The target is a helix-turn-helix transcriptional regulator from Campylobacter.

Target sequence: MKNEAALAVGARLASVRKAENLKQIQMAKKFDVSPRIYSYIESGVSPLRPEMMIILFKEFKVDLQWLITGEAIPTSKEVLNTMRVK

Starting nanobody, numbered sequentially along its chain: QVQLQESGGGLVQAGGSLRLSCAASGSISEYDFMGWYRQAPGKQREFVAISYLTITDYAGSVKGRFTISRDNAKNTVYLQMNSLEPEDTAVYYCNVLNVYDSYWGQGTQVTVSA

Predicted complex (target, then binder):
């Protein structure tokens, strides 16, 4: 049984990747993980890693509260573009 | 479980300074994100500052005026607020965030008078 929270986080991560027109292998390279590990994180089998969160925040301009909880806390227009997945 | 207690809020004149503190209890790792958010009346809660290990970042509106710092031995995060403006008036919330969940304090009121 997969954790519903982990499934939702993975789905939001996938939406960030798709908004950047990136494939999973390209994301894996950006986060310095194997494509298999990245796939597990995106599918909710494995949790995010804290170092991925900082890259998502600094480089992808992701609202981390939205990423983890699904509840947006607006700080910029870029954050609004990534909040379409819930 | 994580419990958070903010302190240091109050009334201050524009141009003044305040220092907020937030003590975390419970299961806290040095790899948890700690941060500050704020909510003005009638507005949505907004990001102010975040600290993770040695990395910090700030909302554009406070950059250069506010400084977040963290004492991992005490599980405490601080927000030094300088050059305060009336637009900084809000309830300030401490936050602990990890890959699983987000935890919030009760908030401390900061009021900046003209």
């Amino acid at each position: 049984m997969k954790n519903e929270a982990a499934l939702a986080v993975g789905a939001r991560l996938a939406s960030v990747r798709k908004a950047e027109n990136l494939k999973q292998i390209q994301m894996a390279k950006k986060f310095d993980v194997s494509p298999r590990i990245y796939s597990y994180i995106e599918s909710g089998v494995s949790p995010l890693r804290p170092e991925m969160m900082i890259i998502l925040f600094k480089e992808f301009k992701v609202d981390l509260q939205w990423l983890i909880t699904g509840e947006a806390i607006p700080t910029s227009k870029e954050v609004l573009n990534t909040m379409r997945v819930k | 479980q994580v419990q958070l207690q903010e302190s240091g809020g109050g009334l201050v004149q524009a141009g003044g300074s305040l220092r907020l503190s937030c003590a975390a209890s419970g299961s806290i790792s040095e790899y948890d994100f700690m941060g500050w958010y704020r909510q003005a009346p009638g507005k949505q809660r907004e990001f102010v500052a975040i600290s993770y290990l040695t990395i910090t970042d700030y909302a554009g509106s406070v950059k250069g005026r506010f400084t977040i710092s963290r004492d991992n031995a005490k599980n405490t995060v601080y927000l030094q607020m300088n050059s305060l403006e009336p637009e900084d008036t809000a309830v300030y919330y401490c936050n602990v965030l990890n890959v699983y969940d987000s935890y919030w304090g009760q908030g401390t009121q900061v009021t900046v008078s003209a």

All structures and binding outcomes described here were computed rather than measured.

With N98V/V99H in CDR3, the predicted association with the target deteriorated, and the starting design remained the incumbent. Binder Val99 had packed against target Leu48, Arg49, Pro50 and Met53, whereas the larger, more polar histidine only grazed Ile68. Position 98 gave up its faint contacts. Losing valine's nonpolar fit probably hurt, although the swaps were not separated.

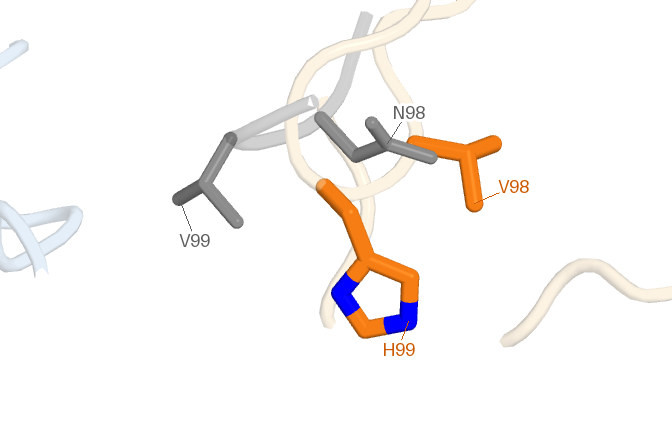
N98V/V99H, with the old binder laid onto the new pose, old side chains gray, new ones orange and no target residue (blue) near enough to draw. Only one of the repeated predictions is pictured each time, with dashes for its possible hydrogen bonds; the description keeps to bonds found in a majority of the models.

Round two introduced L97W/V99L, and the predicted outcome was a steep decline. Binder Leu97 had rested against target Met53, Leu64, Gln65 and Ile68, but the variant could not be placed reliably. Both replacements were hydrophobic and larger, suggesting limited room under CDR3.

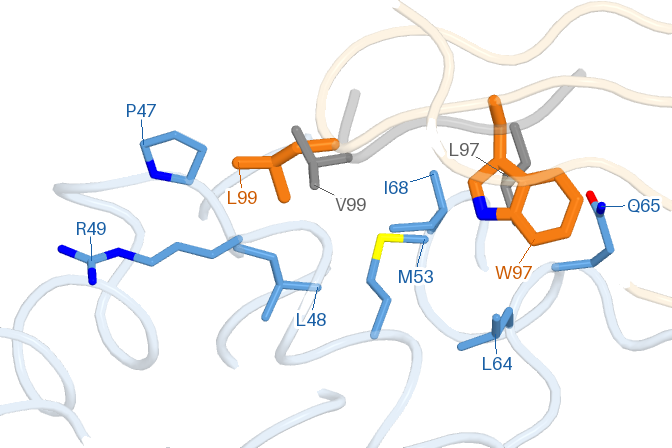
L97W/V99L laid onto the earlier pose, beside target Leu48, Arg49, Met53, Leu64 and Ile68.

Next came T56W/N98M, which was predicted to perform like the incumbent and was not kept. Binder position 56 still only brushed target Lys58, and position 98 Met53 and Ile68. These peripheral sites seemed to accept larger side chains without profiting from them.

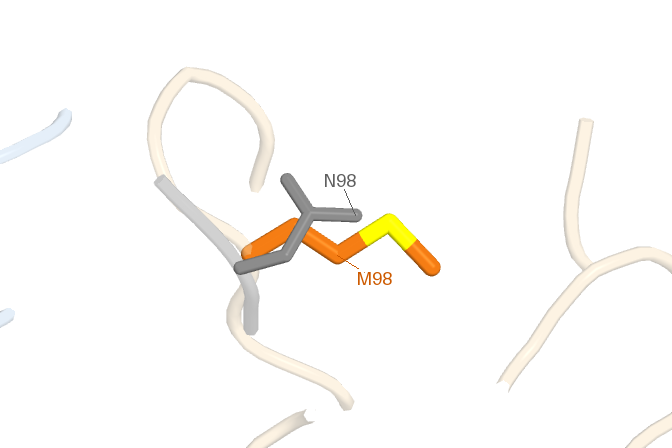
N98M, with no target residue close enough to appear.

For N98E/S102A, predicted affinity fell far below the incumbent's. Binder Ser102 had hydrogen-bonded to target Gln65, which alanine, lacking a hydroxyl, could not do. Binder Tyr37 lost its bond to the same glutamine, and Glu98 remained marginal. Disruption around Gln65 was a plausible cause, though the new charge may have contributed.

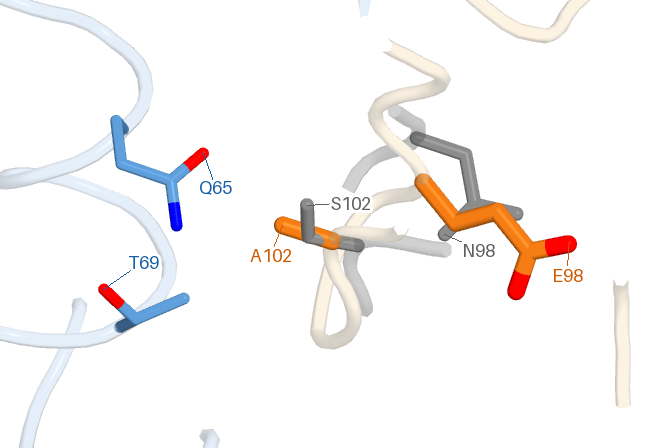
N98E/S102A, near target Gln65 and Thr69.

The N98S/S102N variant was modelled as a much weaker binder. Ser98 made little contact, while Asn102 kept the hydrogen bond to target Gln65 and added packing on Thr69. Yet binder Tyr37 again lost its bond to Gln65, so a polar group at 102 may not suffice unless the surrounding geometry survives.

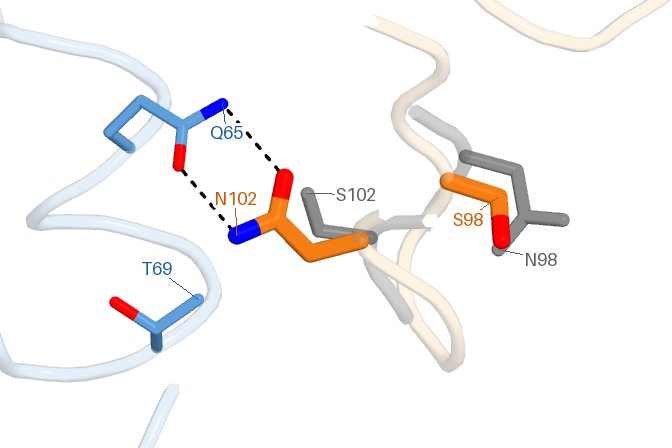
N98S/S102N, near target Gln65 and Thr69.

With D57L/Y100W, the computed association improved, and this variant became the incumbent. In CDR2, Asp57 had placed a charge against target Phe57; leucine offered that ring a nonpolar partner and also reached Lys58. In CDR3, Trp100 packed on target Pro47 as tyrosine had, but with a broader ring. Either swap could have supplied the gain.

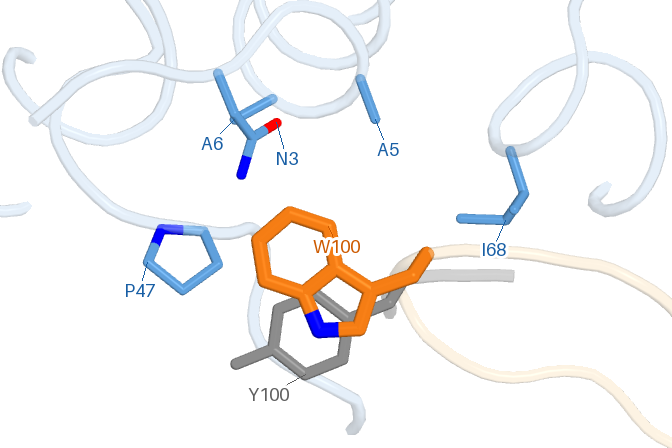
Y100W, with target Pro47 and nearby Asn3, Ala5, Ala6 and Ile68.

Round seven brought L97Q/N98L, and predicted binding declined sharply. No dependable pose emerged. Glutamine put a polar amide where leucine had met target Met53, Leu64 and Ile68, and a leucine at peripheral position 98 apparently could not compensate.

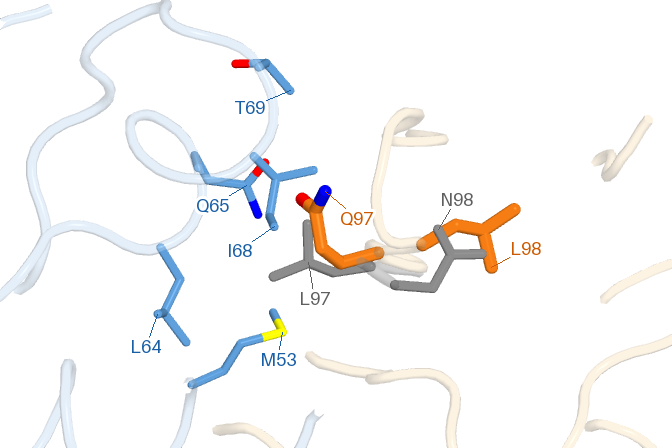
L97Q/N98L laid onto the earlier pose, beside target Met53, Leu64, Gln65 and Ile68.

N95D/V99T was predicted to underperform the incumbent by a wide margin. It too lacked a trustworthy pose. Binder Asn95 had hydrogen-bonded to target Gln65, and aspartate replaced its amide with a charged group unable to donate such a bond. Threonine added a hydroxyl where valine had packed on target Leu48, Arg49 and Pro50. Both swaps preserved shape, so chemistry was the likelier problem.

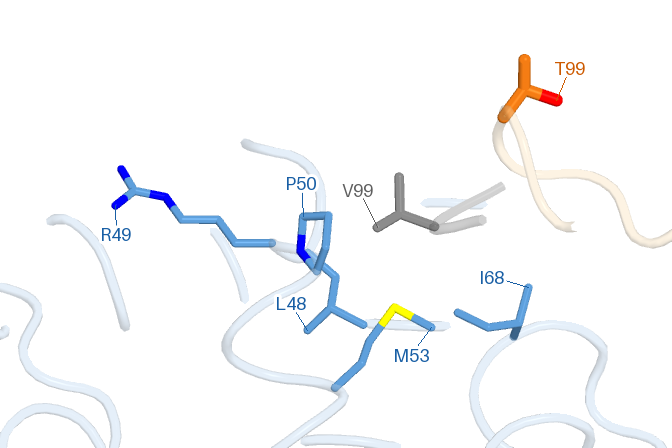
V99T laid onto the earlier pose, beside target Leu48, Arg49, Pro50 and Met53.

For D32N/W100Y, computed affinity dropped far beneath the incumbent's. Binder position 32 had no lasting target contact in either form. The restored Tyr100 still packed on target Pro47 and also met Ala5 and Ala6, so the contacts did not explain the loss. The result hinted that tryptophan mattered, but an indirect effect of D32N remained possible.

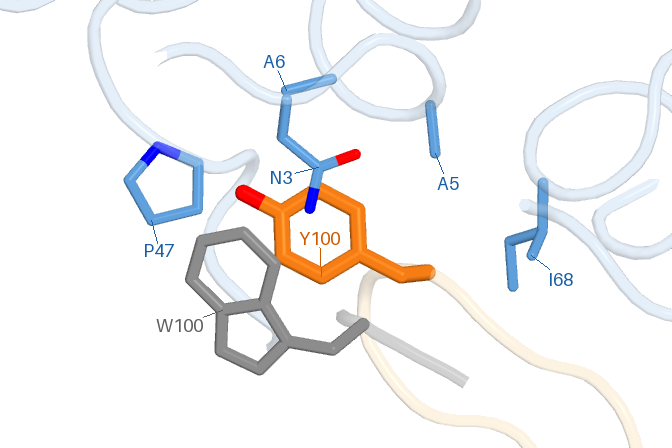
W100Y, with target Ala5, Ala6 and Pro47.

The N95R/N98D variant was expected to be by far the weaker binder. Its placement on the target was unresolved. Arginine is much longer than the asparagine that had bonded to target Gln65, and Asp98 added another charge nearby. Together with round eight, this suggested that position 95 suited a small, neutral, polar residue.

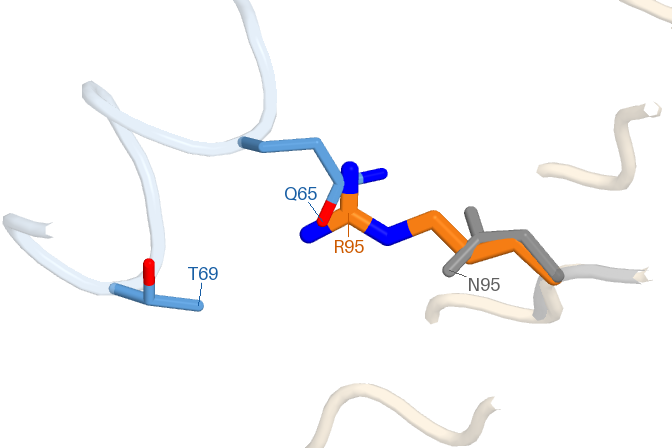
N95R laid onto the earlier pose, near target Gln65 and Thr69.

With F33L/L57E, the modelled association deteriorated greatly. Binder Leu33, in CDR1, retained phenylalanine's contacts with target Pro50, Met53 and Ile54, and Glu57 formed a salt bridge with target Lys58, but the pose shifted. The ion pair may not have repaid the loss of an aromatic ring and the return of a charge beside target Phe57.

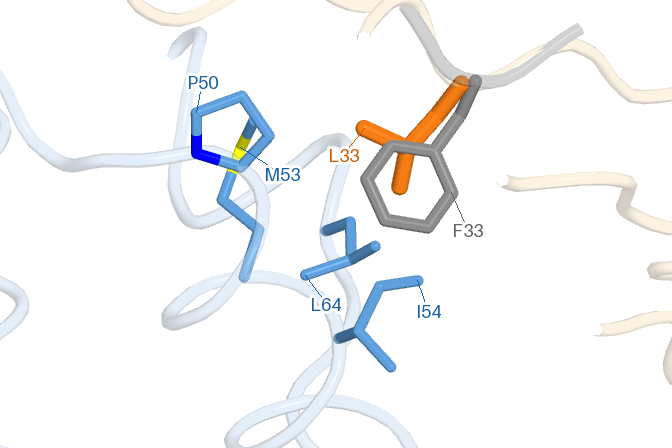
F33L, with the old binder laid onto the new pose, beside target Pro50, Met53, Ile54 and Leu64.

Round twelve changed CDR2 with I50F/Y52F, and predicted binding improved, making this the new incumbent. Binder Ile50 had no longer been in steady contact, whereas Phe50 lightly touched target Leu64 and Gln65. Phe52 kept tyrosine's packing on target Pro50 and Ile54 and added Glu51, although binder Phe33 lost contact with Pro50. Nonpolar rings may have fitted this largely hydrophobic face better, but neither swap was tested alone.

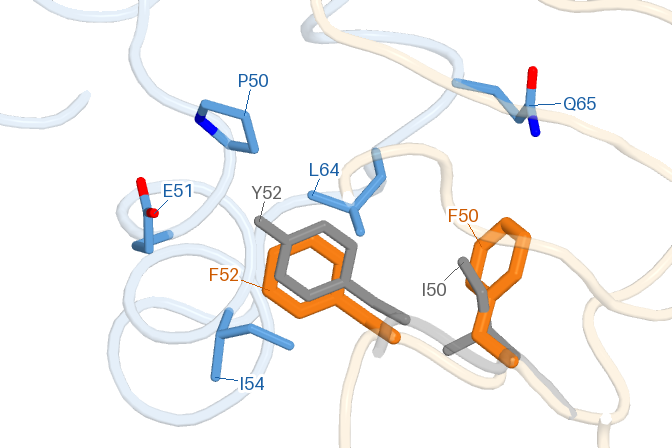
I50F/Y52F, with target Pro50, Glu51, Ile54, Leu64 and Gln65.

Y31F/I55G was computed to underperform the incumbent severely. Binder Tyr31 had packed on target Pro50 and Ile55 on target Ile54, and neither replacement kept that contact. The pose moved, and binder Phe52 also left Pro50. Glycine removed a side chain and probably loosened CDR2, though the lost tyrosine hydroxyl might also have mattered.

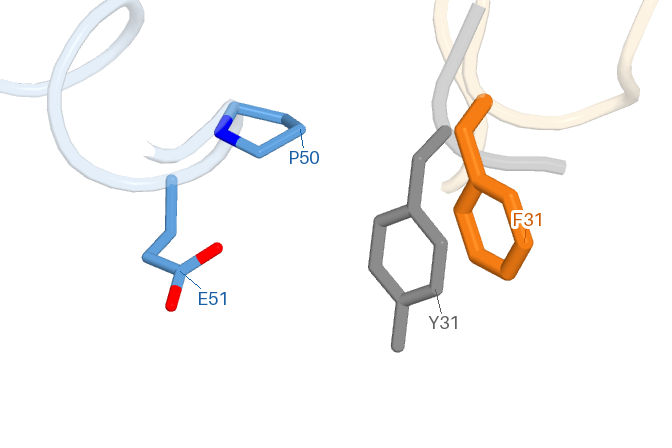
Y31F, near target Pro50 and Glu51.

For F50W/L97F, predicted affinity was greatly reduced. Binder Trp50 reached target Phe57, Asp63 and Leu64, while Phe97 gained Gln65 and Thr69 but gave up Met53. As the binder shifted, its Phe33 lost target Ile54 and its Val99 lost Leu48. The bigger rings seemed to win new contacts by displacing established ones.

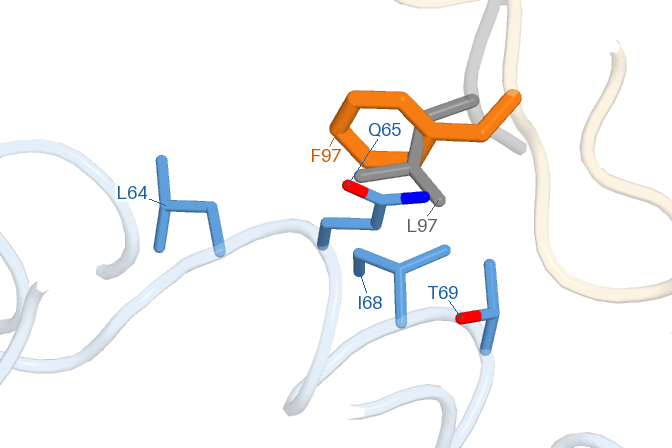
L97F, with the old binder laid onto the new pose, beside target Leu64, Gln65, Ile68 and Thr69.

The F33I/N98S variant was a far weaker binder in the prediction. Ile33 kept target Met53 but lost Ile54, Ser98 stayed peripheral, and the pose changed. As in round eleven, a smaller aliphatic residue at 33 accompanied a shift, suggesting that the ring helped seat the binder.

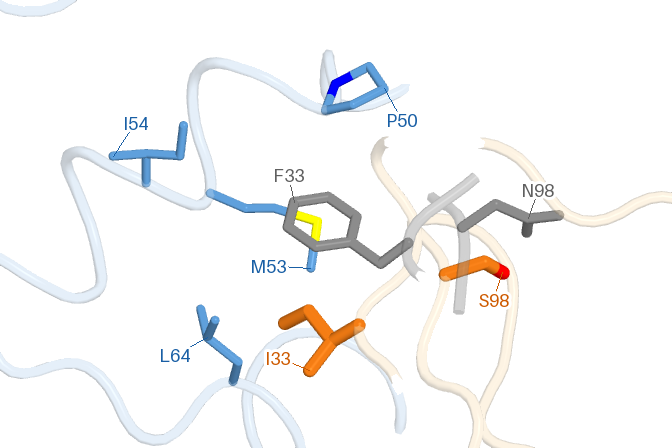
F33I/N98S, with target Pro50, Met53, Ile54 and Leu64.

With N98D/V99T, the predicted association weakened greatly. Asp98 merely skimmed target Met53 and Ile68. In a shifted pose, Thr99 held target Leu48 and Pro50 but lost Arg49. A hydroxyl in place of valine's methyl may have been costly to bury, although the added charge could share the blame.

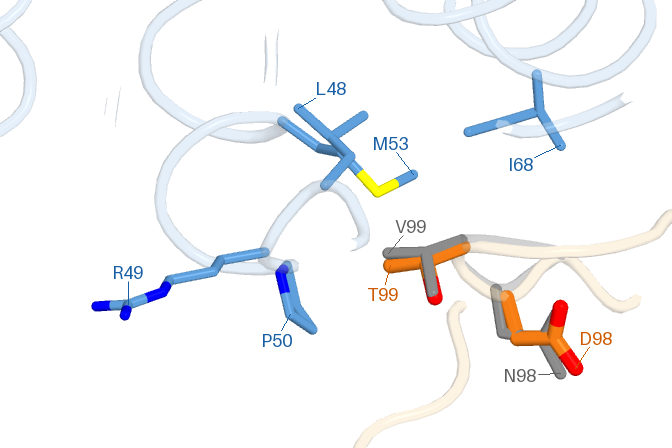
N98D/V99T, with target Leu48, Arg49, Pro50, Met53 and Ile68.

Round seventeen combined L97Q/S102K, and the computed outcome was a large decline. The model found no convincing pose. Gln97 again put a polar group into a hydrophobic site, and a long, charged lysine replaced the serine bonded to target Gln65. Either could have unsettled the interface.

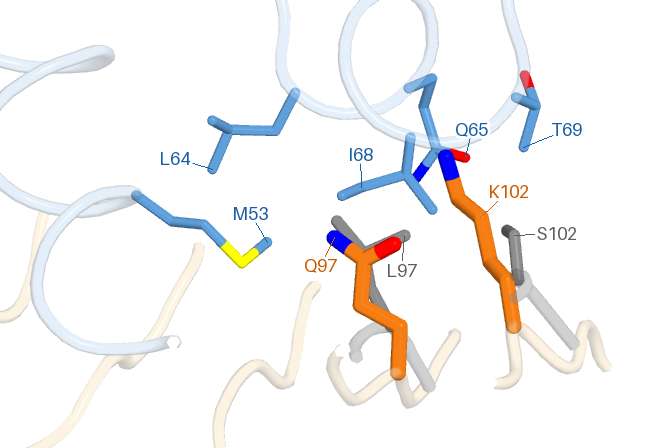
L97Q/S102K laid onto the earlier pose, beside target Met53, Leu64, Gln65, Ile68 and Thr69.

The best design overall came from round twelve and carried I50F/Y52F/D57L/Y100W. It was predicted to bind far better than the starting nanobody, with moderate confidence in its interface.

Final sequence: QVQLQESGGGLVQAGGSLRLSCAASGSISEYDFMGWYRQAPGKQREFVAFSFLTITLYAGSVKGRFTISRDNAKNTVYLQMNSLEPEDTAVYYCNVLNVWDSYWGQGTQVTVSA

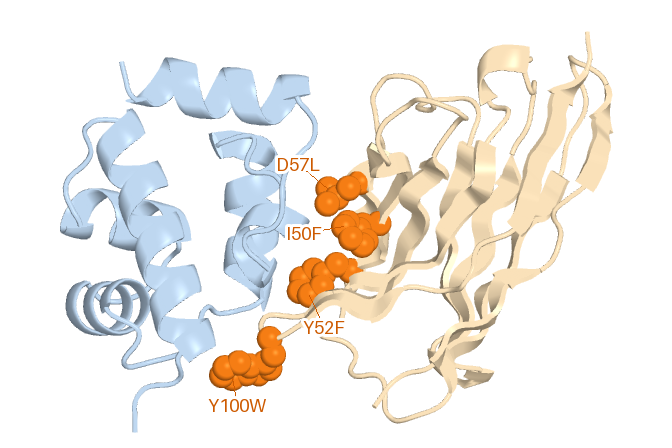
The whole final complex, with the target pale blue, the binder pale orange and the changed side chains as orange spheres.

The predictions favored nonpolar side chains of fitting size across the target's helical face. Binder Tyr31, Phe33, Phe52 and Ile55 covered the stretch formed by target Pro50, Met53 and Ile54, while binder Phe47 and Leu57 met target Phe57. Binder Phe50 belonged to the best design despite only light contact. In CDR3, the preferred residues were Leu97 against target Met53, Leu64 and Ile68, compact Val99 against Leu48, Arg49 and Pro50, and broad Trp100 against Pro47. Target Gln65 was the polar anchor, best served by neutral hydrogen-bonding partners at binder Tyr37, Asn95 and Ser102, with Trp104 packed alongside.

The predictions disfavored variants with added bulk or polarity at binder positions 97 and 99, an aliphatic residue at 33, glycine at 55, tryptophan at 50, charge at 57, or replacements at 95 and 102. Because the swaps came in pairs, these preferences remained inferences. A new contact, even a salt bridge, was no guarantee of better predicted binding, least of all when the pose moved.